# Mutating a minibinder against a Mesorhizobium VapC family toxin

The target was a type II toxin-antitoxin system VapC family toxin from Mesorhizobium.

Target sequence: MRDLPSDIDADVVIEVSRLIDDAEVLLPLPVHELVKRIRTTMQARLSDHAIEELVVEMASTRGLPMVFDNV

Starting minibinder: PSPEERARAARENLKLMRAIFRRALENAAKKHGRVVVSAEQSLLFWRFEELAAKAPEEQIRDYVERMARLAEEGDLEGFFRVLREAYERLKRAQ

Predicted structure:
């Protein structure tokens, strides 16, 4: 892929970045909760898996701990 | 191989690594209900992706197969142990 697999709207990336910045005071990052919040805030043209992948990628590049709940 | 072909191969390697990581998280969460990835593990995975994307397939094939097996077992600790070994090997090869 020439670009990242980024049919991802820039607005989504900006919002995910803001939510991660806000959540950094409450580590480890609650990944599935962030996915729900992003889906609720944005018109989701992306699947939950695609949103989760973005959150994981952005958290990993920042070296942030993450927690995953299987409900 | 052309620059375009290298870029395509790198993207496919990244897709594979991310799919295996997701699988490991899913299966570990099924086994344990809750999974934590430490800050060290998060950073390690990101740095490994950078090296692995550029590595010849033969240099990473054995590691990828070992990680995929551990991912299917839901053995996240084993998954990161193999990933660290692979990272250190690729880093030395630079």
């Amino acid at each position: 892929m020439r670009d990242l697999p980024s049919d991802i709207d820039a607005d989504v990336v900006i919002e995910v970045s803001r939510l991660i910045d806000d959540a950094e005071v409450l580590l480890p990052l609650p990944v599935h909760e962030l996915v729900k919040r992003i889906r609720t805030t944005m018109q989701a043209r992306l699947s939950d898996h695609a949103i989760e992948e973005l959150v994981v990628e952005m958290a990993s590049t920042r070296g942030l701990p993450m927690v995953f709940d299987n409900v | 191989p052309s620059p375009e072909e290298r870029a395509r191969a790198a993207r496919e390697n990244l897709k594979l690594m991310r799919a295996i990581f997701r699988r490991a998280l899913e299966n570990a969460a099924k086994k344990h209900g809750r999974v934590v990835v430490s800050a060290e593990q998060s950073l390690l995975f990101w740095r490994f992706e950078e090296l692995a994307a550029k590595a010849p397939e033969e240099q990473i094939r054995d590691y990828v197969e070992r990680m995929a097996r551990l991912a299917e077992e839901g053995d996240l600790e084993g998954f990161f142990r193999v990933l660290r070994e692979a990272y250190e090997r690729l880093k030395r090869a630079q």

All structures, and all verdicts on whether a mutation helped, hurt or preserved binding, were computed rather than measured.

## The binder's first helix and the edges of the interface

The predicted outcome of Arg11Val with Glu26Leu was a loss of binding. Binder Arg11 and Glu26, both in the first helix, had only grazed target Asp3 and His49, respectively, and the mutant could not be placed reliably on the target. Such faint contacts explain little, though losing a positive charge near an aspartate may have mattered. The starting design remained the parent sequence.

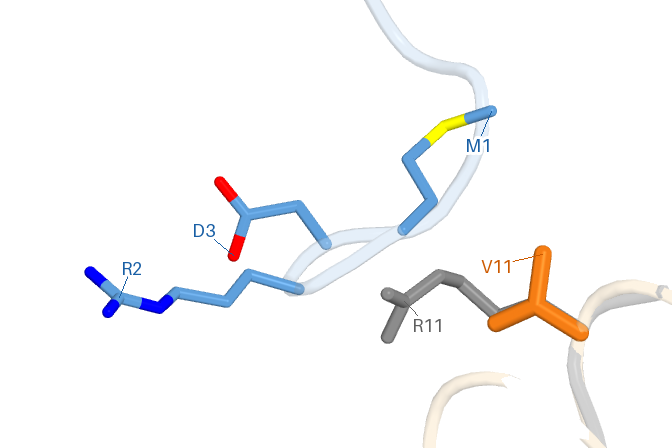
Arg11Val overlaid on the earlier pose near target Met1, Arg2 and Asp3, with the old side chain gray, the new one orange and target residues blue. Only one of the repeated predictions is pictured each time, with dashes for its possible hydrogen bonds; the description keeps to bonds found in a majority of the models.

Arg22Phe with Phe45Tyr was predicted to strengthen binding greatly. Binder Arg22 had formed a salt bridge with target Glu53, whereas Phe22 lay against target His49, Glu52, Glu53 and Val56. Binder Phe21 lost its contact with Val56, and position 45, in the second helix, made no lasting contact before or after. The ring at 22 was the likelier contributor, although it was not tested alone: even an acidic helix offers carbon surface for a ring to cover. Both mutations entered the parent sequence.

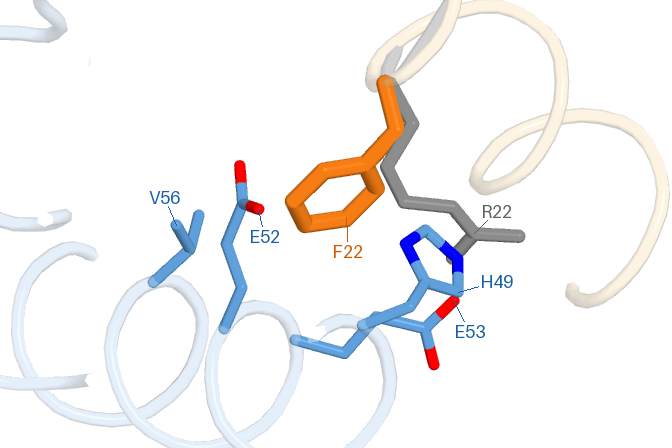
Arg22Phe beside target His49, Glu52, Glu53 and Val56.

For Ser38Leu, Leu43Tyr and Glu49Asp together, the calculation gave weaker binding. Binder Asp49 gained a salt bridge with target Arg2, and loop residue 38 stayed marginal near target Pro65. However, Tyr43 only brushed target Ser60 and Gly63, where leucine had nestled against the glycine, and binder Phe22 lost target Glu52. The new charge pair apparently did not repay the lost packing, and the design was dropped.

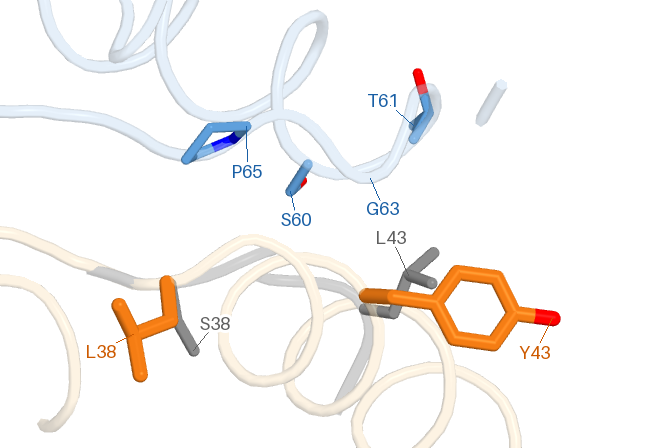
Leu43Tyr and Ser38Leu with target Ser60, Thr61, Gly63 and Pro65.

With Leu14Ala and Phe22Tyr present, the binder's hold was expected to loosen sharply. Binder Tyr22 kept target His49, Glu53 and Val56 and hydrogen-bonded to the Glu53 backbone, but no longer covered Glu52. Ala14 gave up a faint contact with target Asp3. The hydroxyl may have fitted poorly, or trimming Leu14 may have cost the first helix some support. Neither mutation was kept.

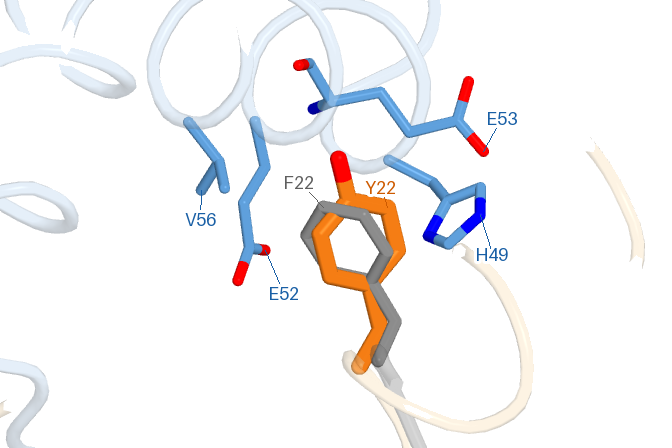
Phe22Tyr among target His49, Glu52, Glu53 and Val56.

Given Phe22Lys, Arg34Val and Ser42Ile, the binder was predicted to bind far less strongly. No dependable complex emerged. In the parent sequence, Phe22 had covered the target helix, strand residue Arg34 had rested on target Val67, and Ser42 had hydrogen-bonded to the backbone of target Leu64, which an isoleucine side chain cannot do. Any of these changes could have been responsible, and all were discarded.

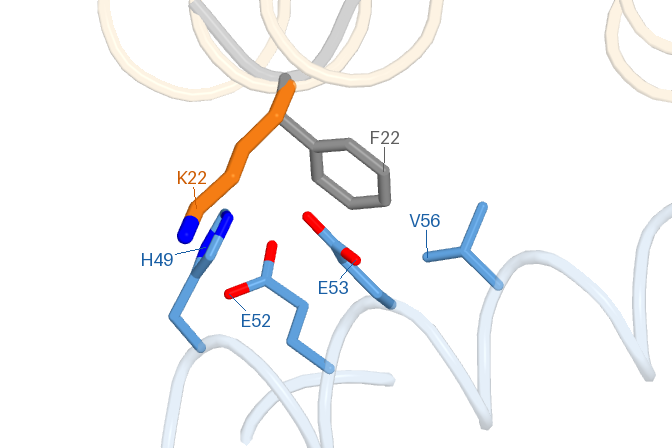
Phe22Lys superimposed on the earlier pose, with target His49, Glu52, Glu53 and Val56.

## The paired strand and its flanking helices

The computed outcome of Ala29Gly, Trp46Phe and Leu70His was essentially no change. Binder Trp46 had lain on target Ser60 and Thr61, while Phe46 met Val56, Glu57 and Ser60. Binder residue 29 stayed peripheral, and residue 70 made no stable contact. Binder Ala39 gained packing on target Gly63 and Leu64, but Val37 lost its packing on target Met66 and Ser42 lost its hydrogen bond. These shifts may have cancelled out, and the parent sequence stood.

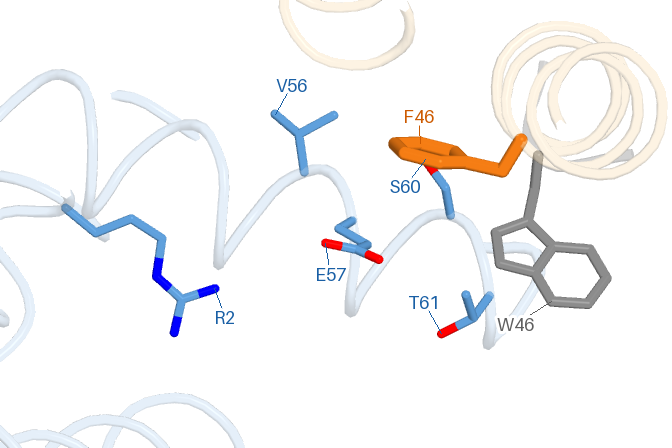
Trp46Phe with target Arg2, Val56, Glu57, Ser60 and Thr61.

In the screen, Gly33Ser with Ala39Val was predicted to weaken binding severely. Binder Gly33, in a loop, had shared a backbone hydrogen bond with target Asn70, and Ala39 had sat lightly against target Gly63, Leu64 and Pro65. The mutant's placement was uncertain, so crowding by the branched valine or strain in the binder loop could only be guessed at. The pair was rejected.

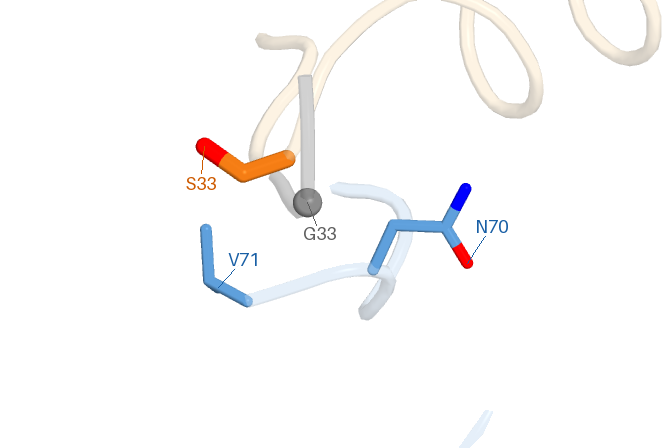
Gly33Ser near target Asn70 and Val71.

Much weaker binding was computed for Val36Ala with Ala39Tyr. Again there was no trustworthy arrangement to inspect. Alanine shortened the binder side chain that had covered target Val67, while tyrosine added bulk facing the target's Gly63 to Pro65 loop. Both designs that enlarged residue 39 fared badly, suggesting limited room, though each carried another mutation. The parent sequence was retained.

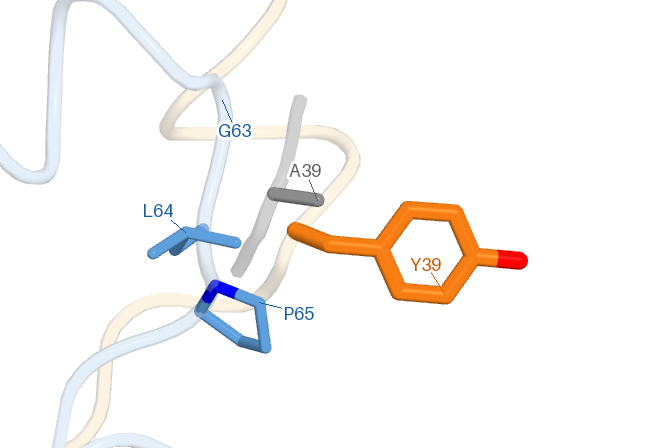
Ala39Tyr beside target Gly63, Leu64 and Pro65.

With Phe22Lys, Gly33Ser and Glu50Gln in place, the modelled grip on the target loosened. Binder Lys22 touched and hydrogen-bonded to target His49 but left the rest of the ring's patch, and Gln50 lost a slight contact with target Arg2. Ser33 preserved the backbone bond to target Asn70, so serine there was compatible with the pairing. Lost aromatic packing seemed the best explanation, despite new contacts such as binder Phe21 with target Val56. Nothing was carried forward.

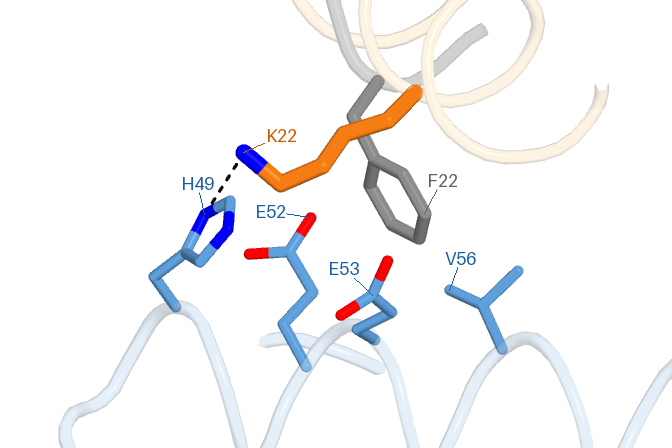
Phe22Lys with target His49, Glu52, Glu53 and Val56.

Once given Ala24Leu, Ala29Gly and Glu49Gln, the binder was predicted to bind more strongly. Leu24 and Gln49 made no persistent target contact, and Gly29 merely skimmed target Asn70. Elsewhere, binder Phe21 regained target Val56, and binder Val35 replaced Val37 against target Phe68. The binder may have settled differently, but the previous design had shown those same shifts, so the contacts did not explain the gain. All three mutations joined the parent sequence.

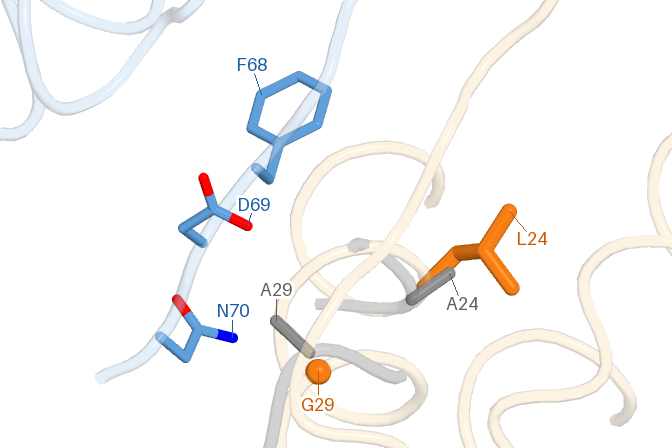
Ala29Gly and Ala24Leu with target Phe68, Asp69 and Asn70.

## The binder's second helix

For Trp46Phe with Ile60Val, the predicted outcome was about the same engagement of the target. Binder Phe46 covered target Ser60 and Thr61 as tryptophan had, and binder Tyr45 now also reached Ser60. Binder residue 60, in the third helix, made no steady contact. The smaller ring appeared sufficient, but the design was not adopted.

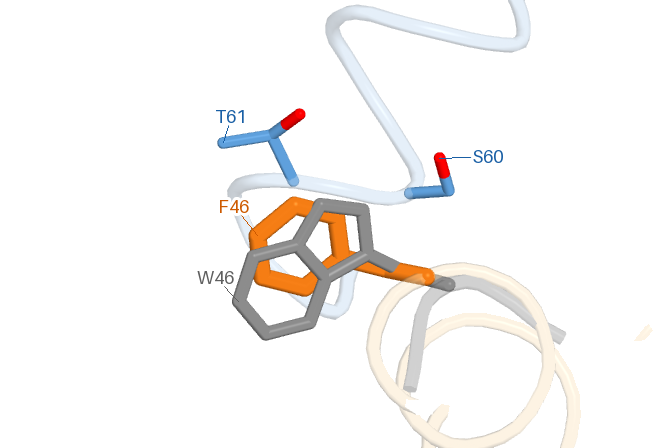
Trp46Phe against target Ser60 and Thr61.

Met17Ile with Trp46Phe was predicted to strengthen binding. Binder Phe46 again sat on target Ser60 and Thr61, and residue 17 had no lasting target contact in either form. The additions centred on target Glu57, which gained packing from binder Arg18 and Tyr45 and a hydrogen bond from Tyr45. Since earlier designs containing Trp46Phe had been neutral, Ile17 may have helped indirectly by adjusting how the helices sat. This design became the parent sequence.

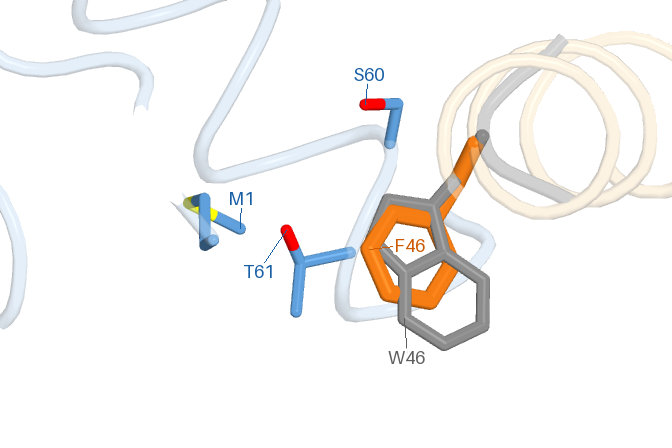
Trp46Phe with target Met1, Ser60 and Thr61.

The calculation for Val36Ile with Leu43Gln returned essentially unaltered binding. Binder Ile36, branched and nonpolar like valine, kept the contact with target Val67. Gln43 only grazed target Ser60 and Gly63, suggesting that leucine's closer fit on Gly63 was dispensable or was compensated for. The parent sequence stayed as it was.

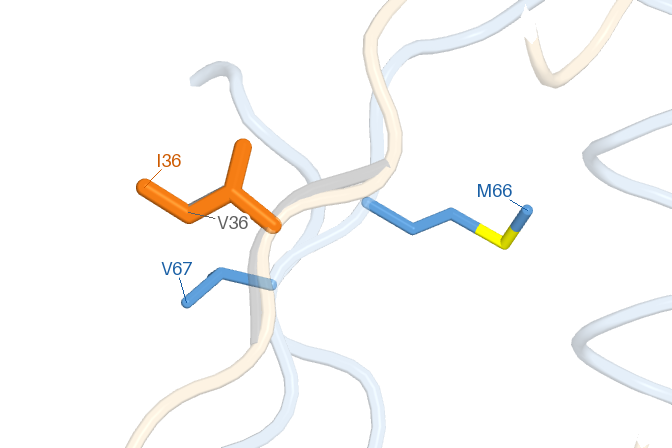
Val36Ile beside target Met66 and Val67.

## Around target Phe68 and the neighbouring helix

With Gly29Arg, Arg34Ser and Val35Gly present, the binder's hold was predicted to slacken greatly. Binder Arg29 reached target His32, Phe68 and Asp69, but Ser34 lost both the packing on target Val67 and the salt bridge with Asp69. Gly35 kept its backbone bond to Phe68 without a side chain to cover the ring, and binder Gly33 lost its bond to target Asn70. Glycine generally destabilizes strands, so a stripped, looser strand probably outweighed the new contacts. The design was set aside.

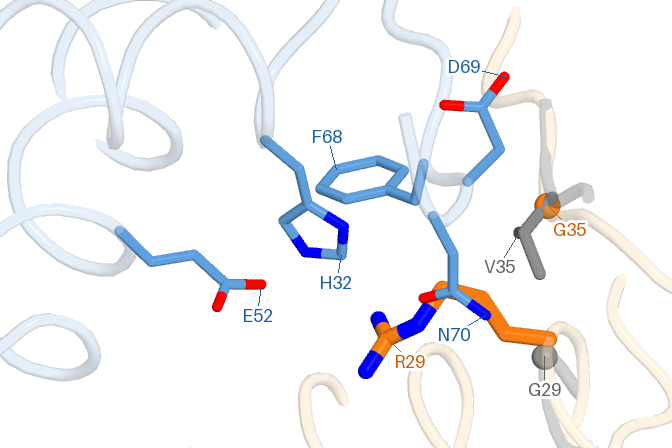
Gly29Arg and Val35Gly with target His32, Glu52, Phe68, Asp69 and Asn70.

Carrying Arg11Trp and Leu25Arg, the binder was expected to bind about as strongly as before. Binder Arg25 preserved leucine's contact with target Phe68, plausibly through its carbon chain, and added packing on target His32, a salt bridge with Glu52 and a hydrogen bond to Asn70. Binder Phe21 gained Phe68, Tyr45 lost target Ser60, and residue 11 stayed out of steady contact. The cost of shedding water may have offset the new polar bonds. Neither mutation was taken up.

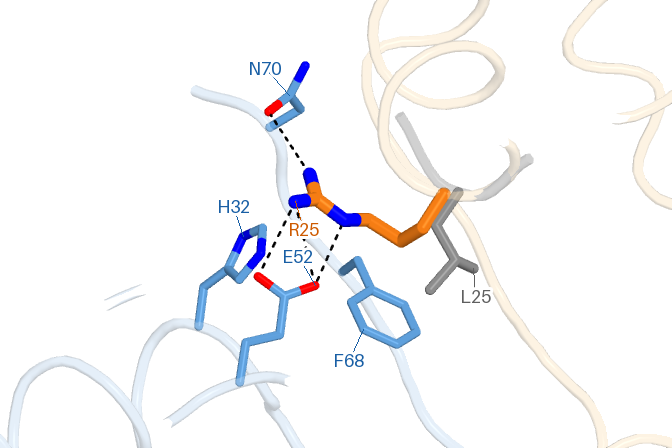
Leu25Arg among target His32, Glu52, Phe68 and Asn70.

The predicted outcome of Phe22Arg with Ser42Leu was a large loss of binding. The binder moved to a different pose, with Leu42 on target Val13 and Arg22 contacting target Ile14, Ser17, Arg18 and Asp21, close to the like charge of target Arg62. Removing both the ring and the serine hydroxyl probably undermined the original fit. The parent sequence was kept.

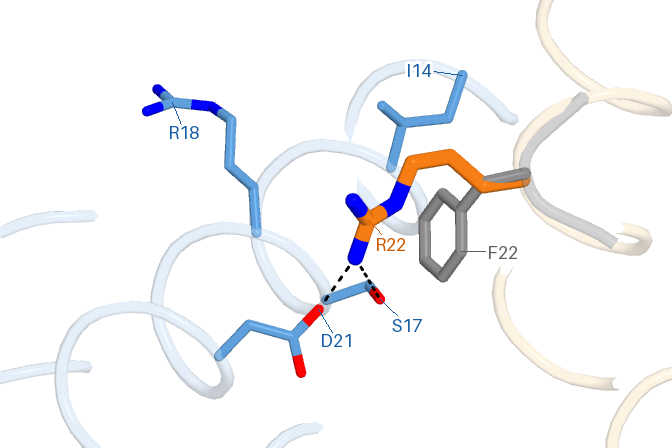
Phe22Arg with the old binder overlaid on the new pose, near target Ile14, Ser17, Arg18 and Asp21.

## The whole interface

The best design carried Met17Ile, Arg22Phe, Ala24Leu, Ala29Gly, Phe45Tyr, Trp46Phe and Glu49Gln. It was predicted to bind far better than the start, with a confidently modelled interface.

Its sequence: PSPEERARAARENLKLIRAIFFRLLENAGKKHGRVVVSAEQSLLYFRFQELAAKAPEEQIRDYVERMARLAEEGDLEGFFRVLREAYERLKRAQ

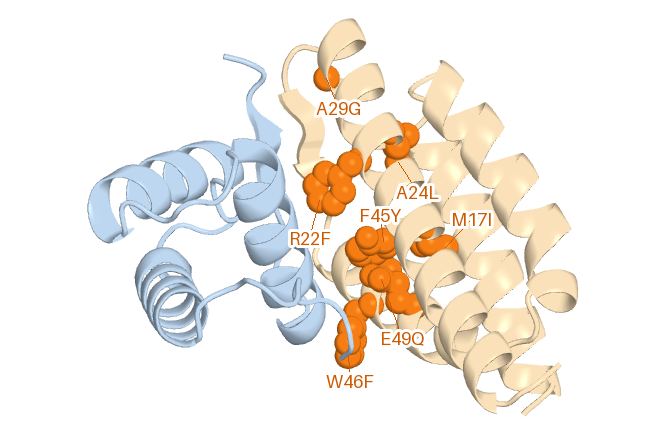
The final complex, with the target pale blue, the binder pale orange and side chains that differ from the start as orange spheres.

The predictions favored phenylalanine at binder position 22, spanning target His49, Glu52, Glu53 and Val56, with Phe21 alongside. They also favored an intact binder strand region: backbone bonds from Gly33, Val35 and Val37 to target Asn70, Phe68 and Met66, Arg34 paired with target Asp69, and valine or isoleucine at 36 over target Val67. Either leucine or arginine at binder position 25 could cover Phe68.

In the binder's second helix, the favored arrangement had small residues, Ala39 and hydrogen-bonding Ser42, against the target's Gly63 to Pro65 loop, and an aromatic ring at 46 over target Ser60 and Thr61. Binder Tyr45 and Gln49 hydrogen-bonded to target Glu57, which also formed a salt bridge with binder Arg18.

Because mutations came in groups, the warnings are inferences. The predictions argued against tyrosine or a positive charge at 22, bulk at 39 or 42, and cutting back the strand's side chains. They gave no reason to trade existing packing for an extra salt bridge.